The target was a bacterial HTH arsR-type domain-containing protein with the sequence: MLMYARDNGATASDLQEPLVSDSVIEAATITLGMLADATRLRLMAALVEAESDVTALTRAVGAARPAVSQHLGKLRLAGLVQARRDGRRSVYAVTDPHVRRLVLEALRTAEHRVTDRPAHHAPAPRPAPAPSPGPPSTPAPAPTPTSNRTPT

The starting binder was a nanobody, numbered sequentially rather than by an antibody scheme: EVQLVESGGGLVQPGGSLRLSCAASGFTSSFAVTAWYRQAPGKGRELVAGIDDDGDTFYADSVKGRFTISRDNAKNTLYLQMNSLRPEDTAVYYCAAMEATENGTLNDLHWGQGTLVTVSS

Predicted complex (target, then binder):
Amino acid sequence: MLMYARDNGATASDLQEPLVSDSVIEAATITLGMLADATRLRLMAALVEAESDVTALTRAVGAARPAVSQHLGKLRLAGLVQARRDGRRSVYAVTDPHVRRLVLEALRTAEHRVTDRPAHHAPAPRPAPAPSPGPPSTPAPAPTPTSNRTPT
Amino acid sequence: EVQLVESGGGLVQPGGSLRLSCAASGFTSSFAVTAWYRQAPGKGRELVAGIDDDGDTFYADSVKGRFTISRDNAKNTLYLQMNSLRPEDTAVYYCAAMEATENGTLNDLHWGQGTLVTVSS
């Protein structure tokens, strides 16, 4: 939220209302700082897709359970995830649609950068063949080339 | 039951120092992460500093270099050393702790009642 301008007569011309309050900037930098960790970002990527518990999250990110629990604690304390009891376990979720969108856009931006290379500036060998997606109307049996045949 | 009790708040002049304490009792396991929050009049509660079980710390930018979070596990106490205090640090300060159960199935979050810090001439 923007701070209101204060008319105090002595310094009114020197006071400017910032576009974004200092407290909003600070909360945003905490949020971005929490996301600037590979394990926490992997946890958030999993949680934006579906709610999950600690056991499933340790499997999904390949990290030790105490480390995952500590990261989930940091995310929860920063307000980026919510937790609820489900029987004998805690289920974590990303419930804020702004947080969900932030995580997804960060990943999309990064994916674009790692795949967006100008081909005309680099010698780009293409070892994989380009498939032609034209499904045949009949599934032809796979040809078994006879050994000992050499094309001429 | 887990209880977190803050102390050490008070009135201090700008540039002064305070040390906040948060004594924890009644828990059945360790805490995975502990933190200090603050809430200024008319504002939302905001994260100030946190520390995990490995001693890794994080801080809000406005307090970096001035505030230091630490834990004494033998006393089950969380500290916030606040130096170079400013009027904008005036707030109720809350201790928070996330309990980690032995099997990691429940991570309960606990809050203290708060301690008032006033920084004023």

All structures and binding outcomes described here were predicted by computation, and none was measured.

With V33N and N103E, the binder's predicted affinity sank far below that of the parent, the best design at the time. In CDR1, V33 had rested against target Q70, G73, K74 and L77, while N103 in CDR3 had made a backbone hydrogen bond to target R65. The variant could not be placed reliably, so neither change could be singled out.

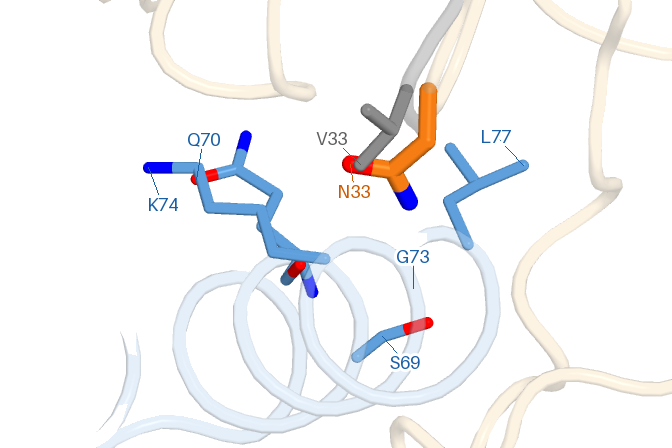
V33N overlaid on the parent's pose, with the old side chain gray, the new one orange, and target Q70, G73, K74 and L77 blue. These views use one predicted model apiece and draw its polar contacts as dashes; the text goes by what most predictions agree on, which may be fewer bonds.

The D108L and L109A variant was expected to bind far less tightly than the parent. Within CDR3, D108 had formed a salt bridge with target R85, and L109 had lain against target R76 and L77. No dependable pose emerged, but removing both a charge pair and hydrophobic bulk plausibly loosened the loop's hold.

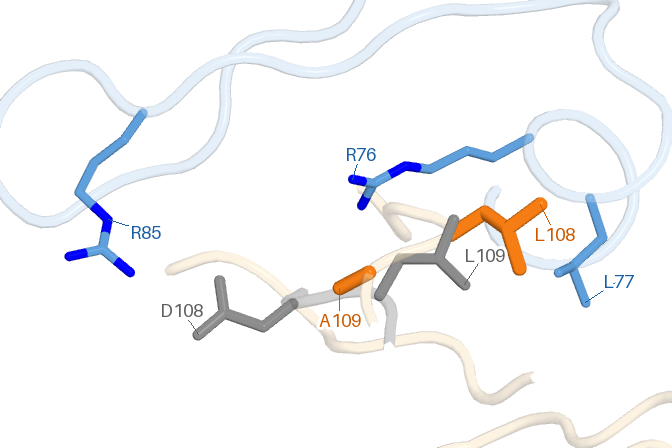
D108L and L109A overlaid on the parent's pose beside target R76, L77 and R85.

The computed effect of V33W and D56W on binding was a large reduction. D56 in CDR2 had paired with target K74, and V33 had sat against the same helix. The binding geometry was left uncertain, although tryptophan could not supply the salt bridge and may have been too bulky at position 33.

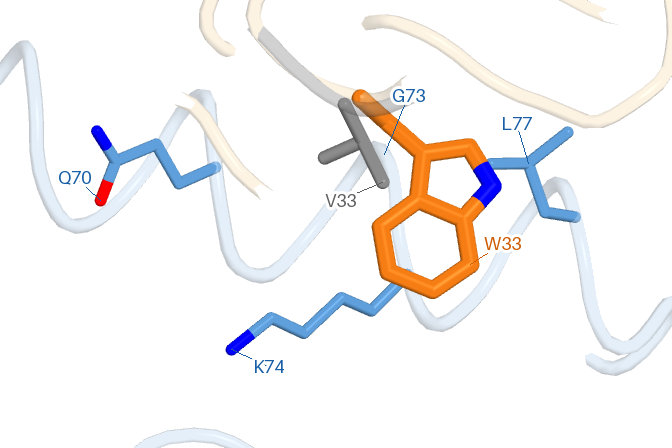
V33W overlaid on the parent's pose near target Q70, G73, K74 and L77.

Predicted affinity for the T105D and L106V variant went up. In CDR3, D105 kept the threonine's contact with target R89 and its main-chain hydrogen bond to target S90, and added a salt bridge to target R65. V106 retained only R85 of the leucine's target partners, R85, R88 and R89. An acid probably suited this arginine-rich surface, and both changes were carried forward.

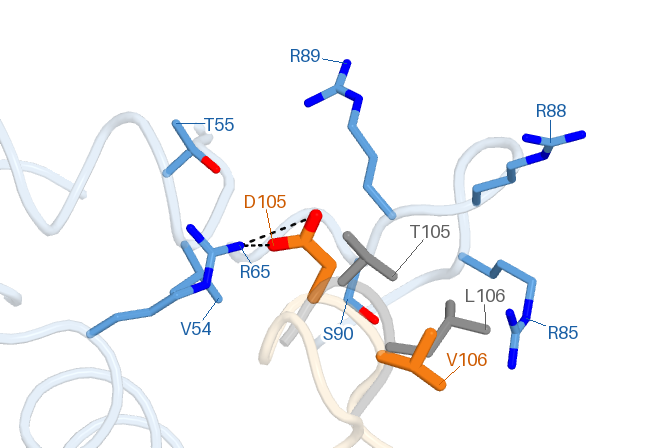
T105D and L106V among target R65, R85, R88, R89 and S90.

Under T101D and G104D, the modelled affinity moved upward. CDR3 position 101 had no stable target contact before or after. G104 had only grazed the surface, whereas D104 lay against target R65 and S69 and hydrogen-bonded to S69, as binder N107 now did too. These contacts suggested a benefit from D104, though the changes were not separated. This variant became the parent.

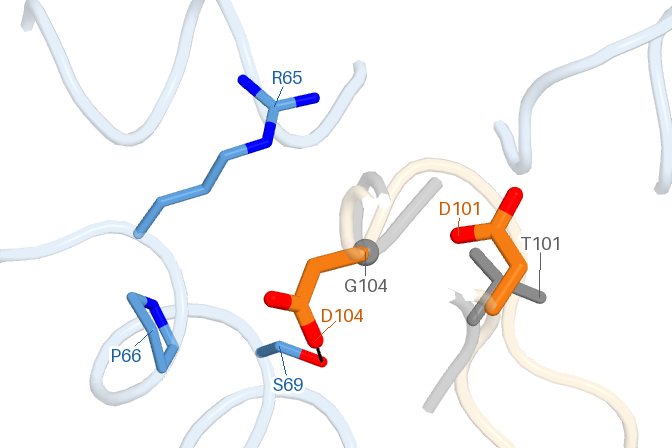
G104D and T101D with target R65, P66 and S69.

Once V33K, D53S and D108L were introduced, the binder was predicted to hold the target far more loosely. Binder D53, in CDR2, had hydrogen-bonded to target Q70. No trustworthy complex was obtained, but a lysine at 33 would have put positive charge near target K74, and L108 could not pair with target R85.

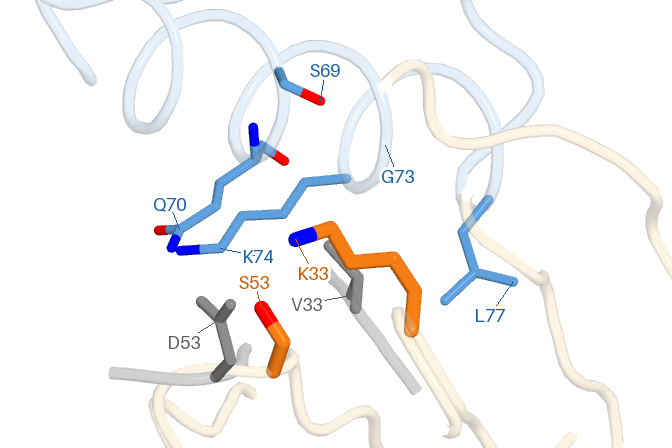
V33K and D53S beside target Q70, G73, K74 and L77.

The computed affinity of the V33S and D105P variant fell far below the parent's. Without a credible pose, the cause could only be inferred. Serine offered the target helix less nonpolar surface than valine. Proline lacked the charge that had engaged target R65 and, having no amide hydrogen, may have disrupted the main-chain bond to target S90.

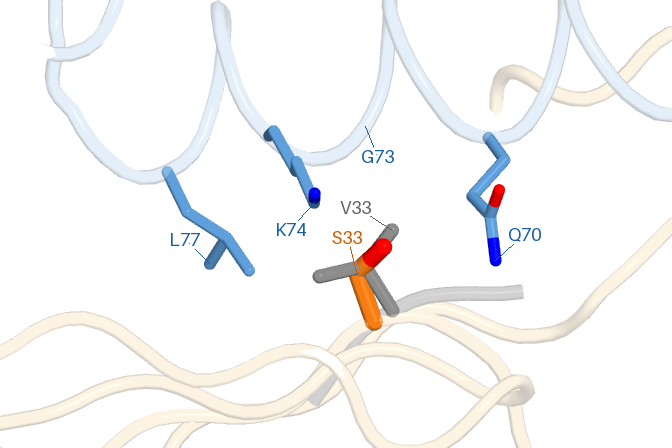
V33S with target Q70, G73, K74 and L77.

The D53N, A100F and N103D variant was expected to bind more tightly than the parent. In CDR3, A100 had merely brushed target S69, whereas F100 covered target R65, P66 and S69. Binder N53 still reached target Q70, now through a backbone hydrogen bond, while D103 gave up the bond to target R65. Binder A32 gained contact with target S69, although V33 and M98 lost some packing. The aromatic ring may have outweighed these losses, and all three changes passed into the parent.

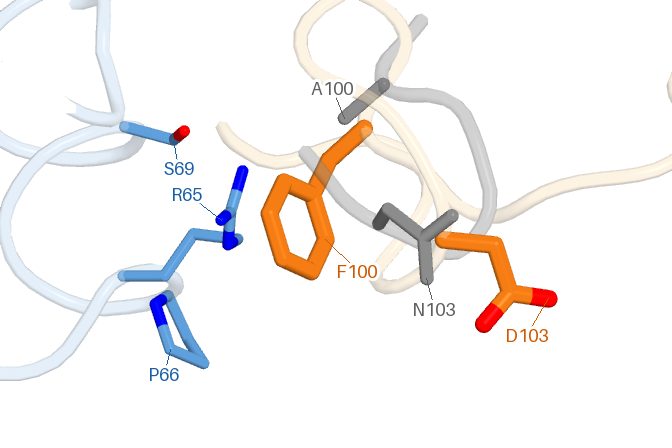
A100F and N103D near target R65, P66 and S69.

The predicted effect of F31N, A32S and T34M, all in CDR1, was a reduction in binding. N31 acquired a contact with target Q70, but S32 only skimmed that residue, where alanine had fitted against both it and target S69. Binder position 34 stayed out of steady contact. Hydrogen bonds from binder D54 to target Q70 and binder D61 to target T29 also disappeared, perhaps contributing to the decline.

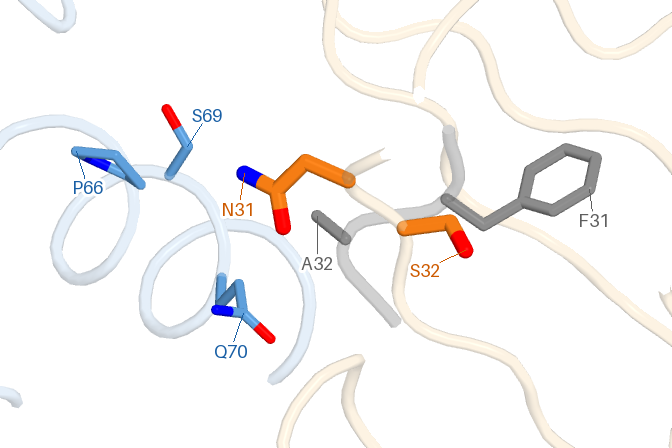
F31N and A32S near target P66, S69 and Q70, with the parent overlaid on the new pose.

Predicted affinity for the D56G, F100M and D108L variant dropped steeply. The salt bridges to target K74 and R85 were both lost, M100 kept only a faint contact with target S69, and the binder shifted. Three separate attachments had weakened together, so their shares of the loss were unknown.

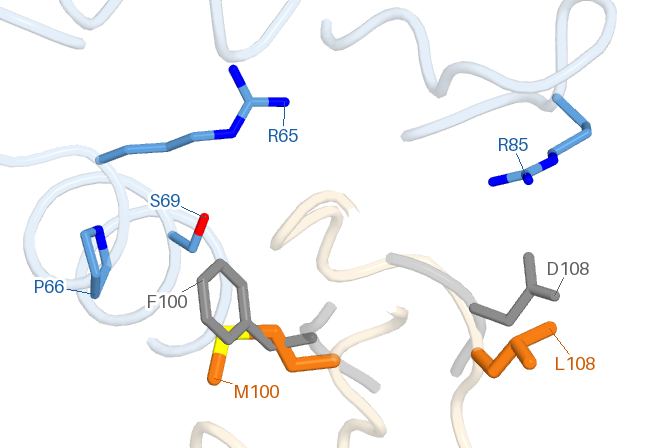
F100M and D108L with target R65, P66, S69 and R85.

Under M98F and E102Q, both in CDR3, the modelled affinity moved downward. F98 reached target R76 as well as G73, and Q102 made a backbone hydrogen bond to target R65, which glutamate had scarcely contacted. However, the binder moved, separating F100 from target P66 and breaking the backbone bond from N107 to target R76. The rigid ring may have been accommodated at its neighbours' expense.

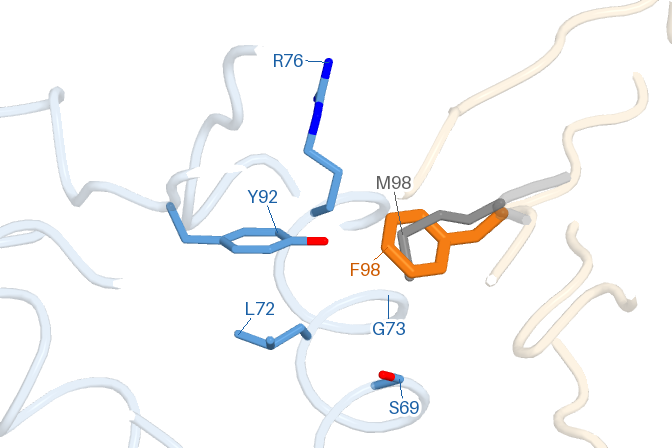
M98F among target S69, L72, G73, R76 and Y92.

With M98V and N107A in place, the binder was predicted to bind about as before. V98 touched target L77 in addition to G73. A107 lost the asparagine's hydrogen bond and packing with target Y92 but preserved the backbone bonds to target R76 and S90, and binder F100 withdrew from target R65 and P66. These losses were apparently tolerable or offset, and the parent was retained.

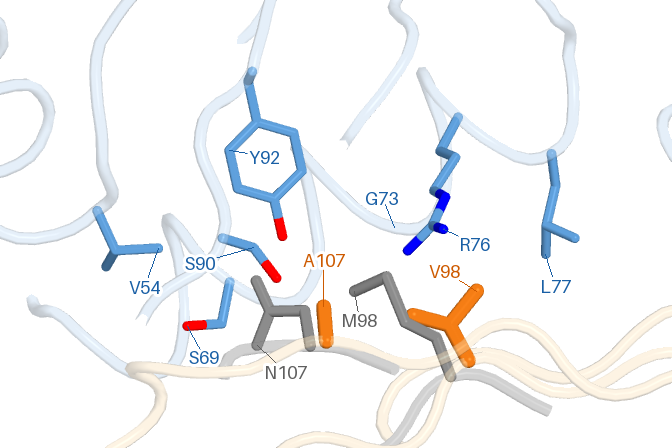
N107A and M98V with target G73, R76, L77, S90 and Y92.

The expected affinity of the A32S and N107A variant sank below the parent's. A107 again kept only its backbone bonds, and S32 again lost the alanine's close fit against target S69 and Q70. Since N107A had been tolerated alongside M98V and both A32S variants had fared worse, the polar serine was the likelier cause.

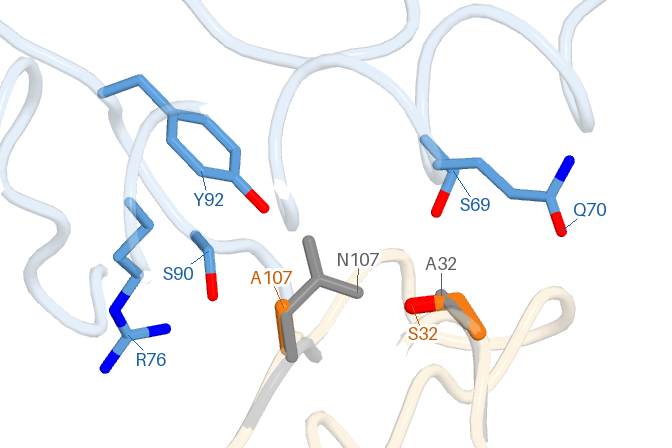
N107A and A32S near target S69, Q70, R76, S90 and Y92, with the parent overlaid on the new pose.

The M98L and D108F variant was predicted to bind less tightly than the parent. L98 kept contact with target G73 and added R76, while F108 lay against target R85 in place of the salt bridge. Binder F100 also parted from target R65 and P66. Aromatic packing seemed an inadequate substitute for the charge pair, though D108F was not tested alone.

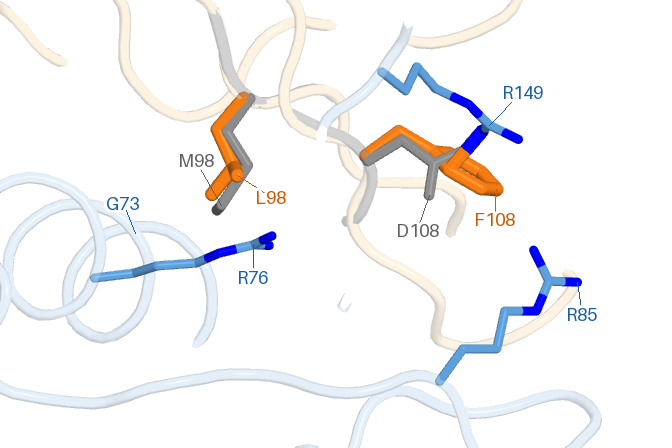
M98L and D108F near target G73, R76 and R85, with the parent overlaid on the new pose.

The computed effect of V33M and F100Q was a large loss of binding. M33 met target K74 and L77 rather than G73 and L77, and Q100 held none of the phenylalanine's contacts. The binder was repositioned, and its A32 came away from target S69 and Q70. Both the longer side chain at 33 and the missing ring could have contributed.

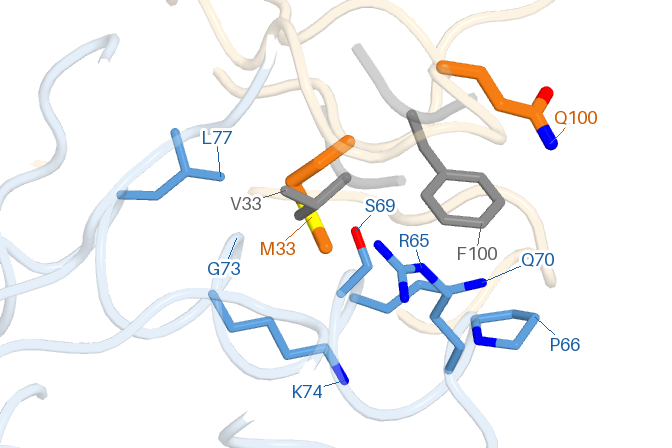
V33M and F100Q with target R65, P66, S69, G73, K74 and L77.

Predicted affinity for the V33A and D108W variant went down sharply. A33 hardly reached target G73 and L77, where valine had packed, and W108 leaned on target R85 without pairing with its charge. In the altered pose, binder N53 and D54 lost their hydrogen bonds to target Q70, suggesting that the disturbance had spread to CDR2.

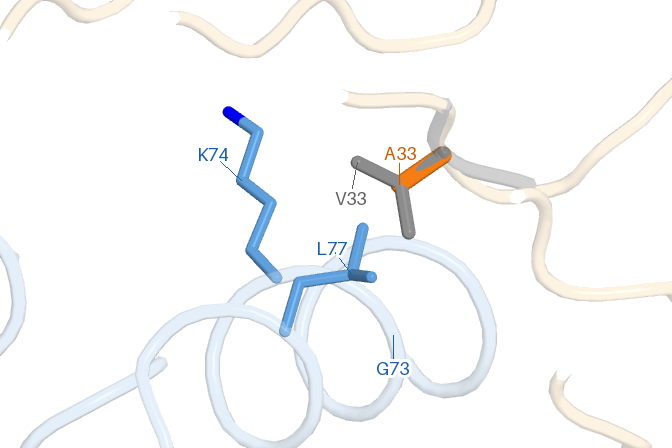
V33A beside target G73, K74 and L77, with the parent overlaid on the new pose.

The best design overall carried D53N, A100F, T101D, N103D, G104D, T105D and L106V, and was predicted, with a confidently modelled interface, to bind far better than the starting nanobody. Its sequence was: EVQLVESGGGLVQPGGSLRLSCAASGFTSSFAVTAWYRQAPGKGRELVAGIDNDGDTFYADSVKGRFTISRDNAKNTLYLQMNSLRPEDTAVYYCAAMEFDEDDDVNDLHWGQGTLVTVSS

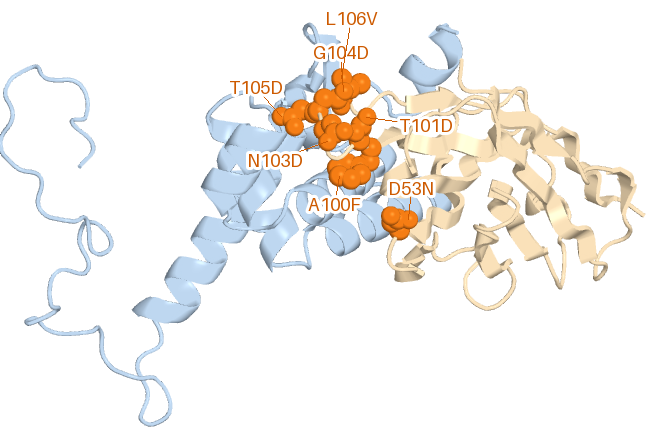
The final complex, with the target pale blue, the binder pale orange and the side chains that differ from the start as orange spheres.

Taken together, the predictions favored a binder that met the target's basic residues with acids: D52 and D56 at target K74, D105 at target R65, and D108 at target R85. Along the target helix from S69 to L77, they favored compact nonpolar side chains, alanine at binder position 32 and valine at 33, with an aromatic F100 over target R65, P66 and S69. Backbone hydrogen bonds from binder positions 105 and 107 tied CDR3 to target S90, while binder Y37 and F58 covered target L77 and M34, respectively. D104 accompanied a gain but had no steady contact in the final complex.

Because changes always came in groups, these preferences remained inferences. The predictions weighed most consistently against replacing binder V33, whether with a smaller, larger, polar or charged residue, and against exchanging D108 for a hydrophobic one. Serine at 32, proline at 105, and removal of the acid at 56 or the ring at 100 likewise appeared only in variants expected to bind more weakly.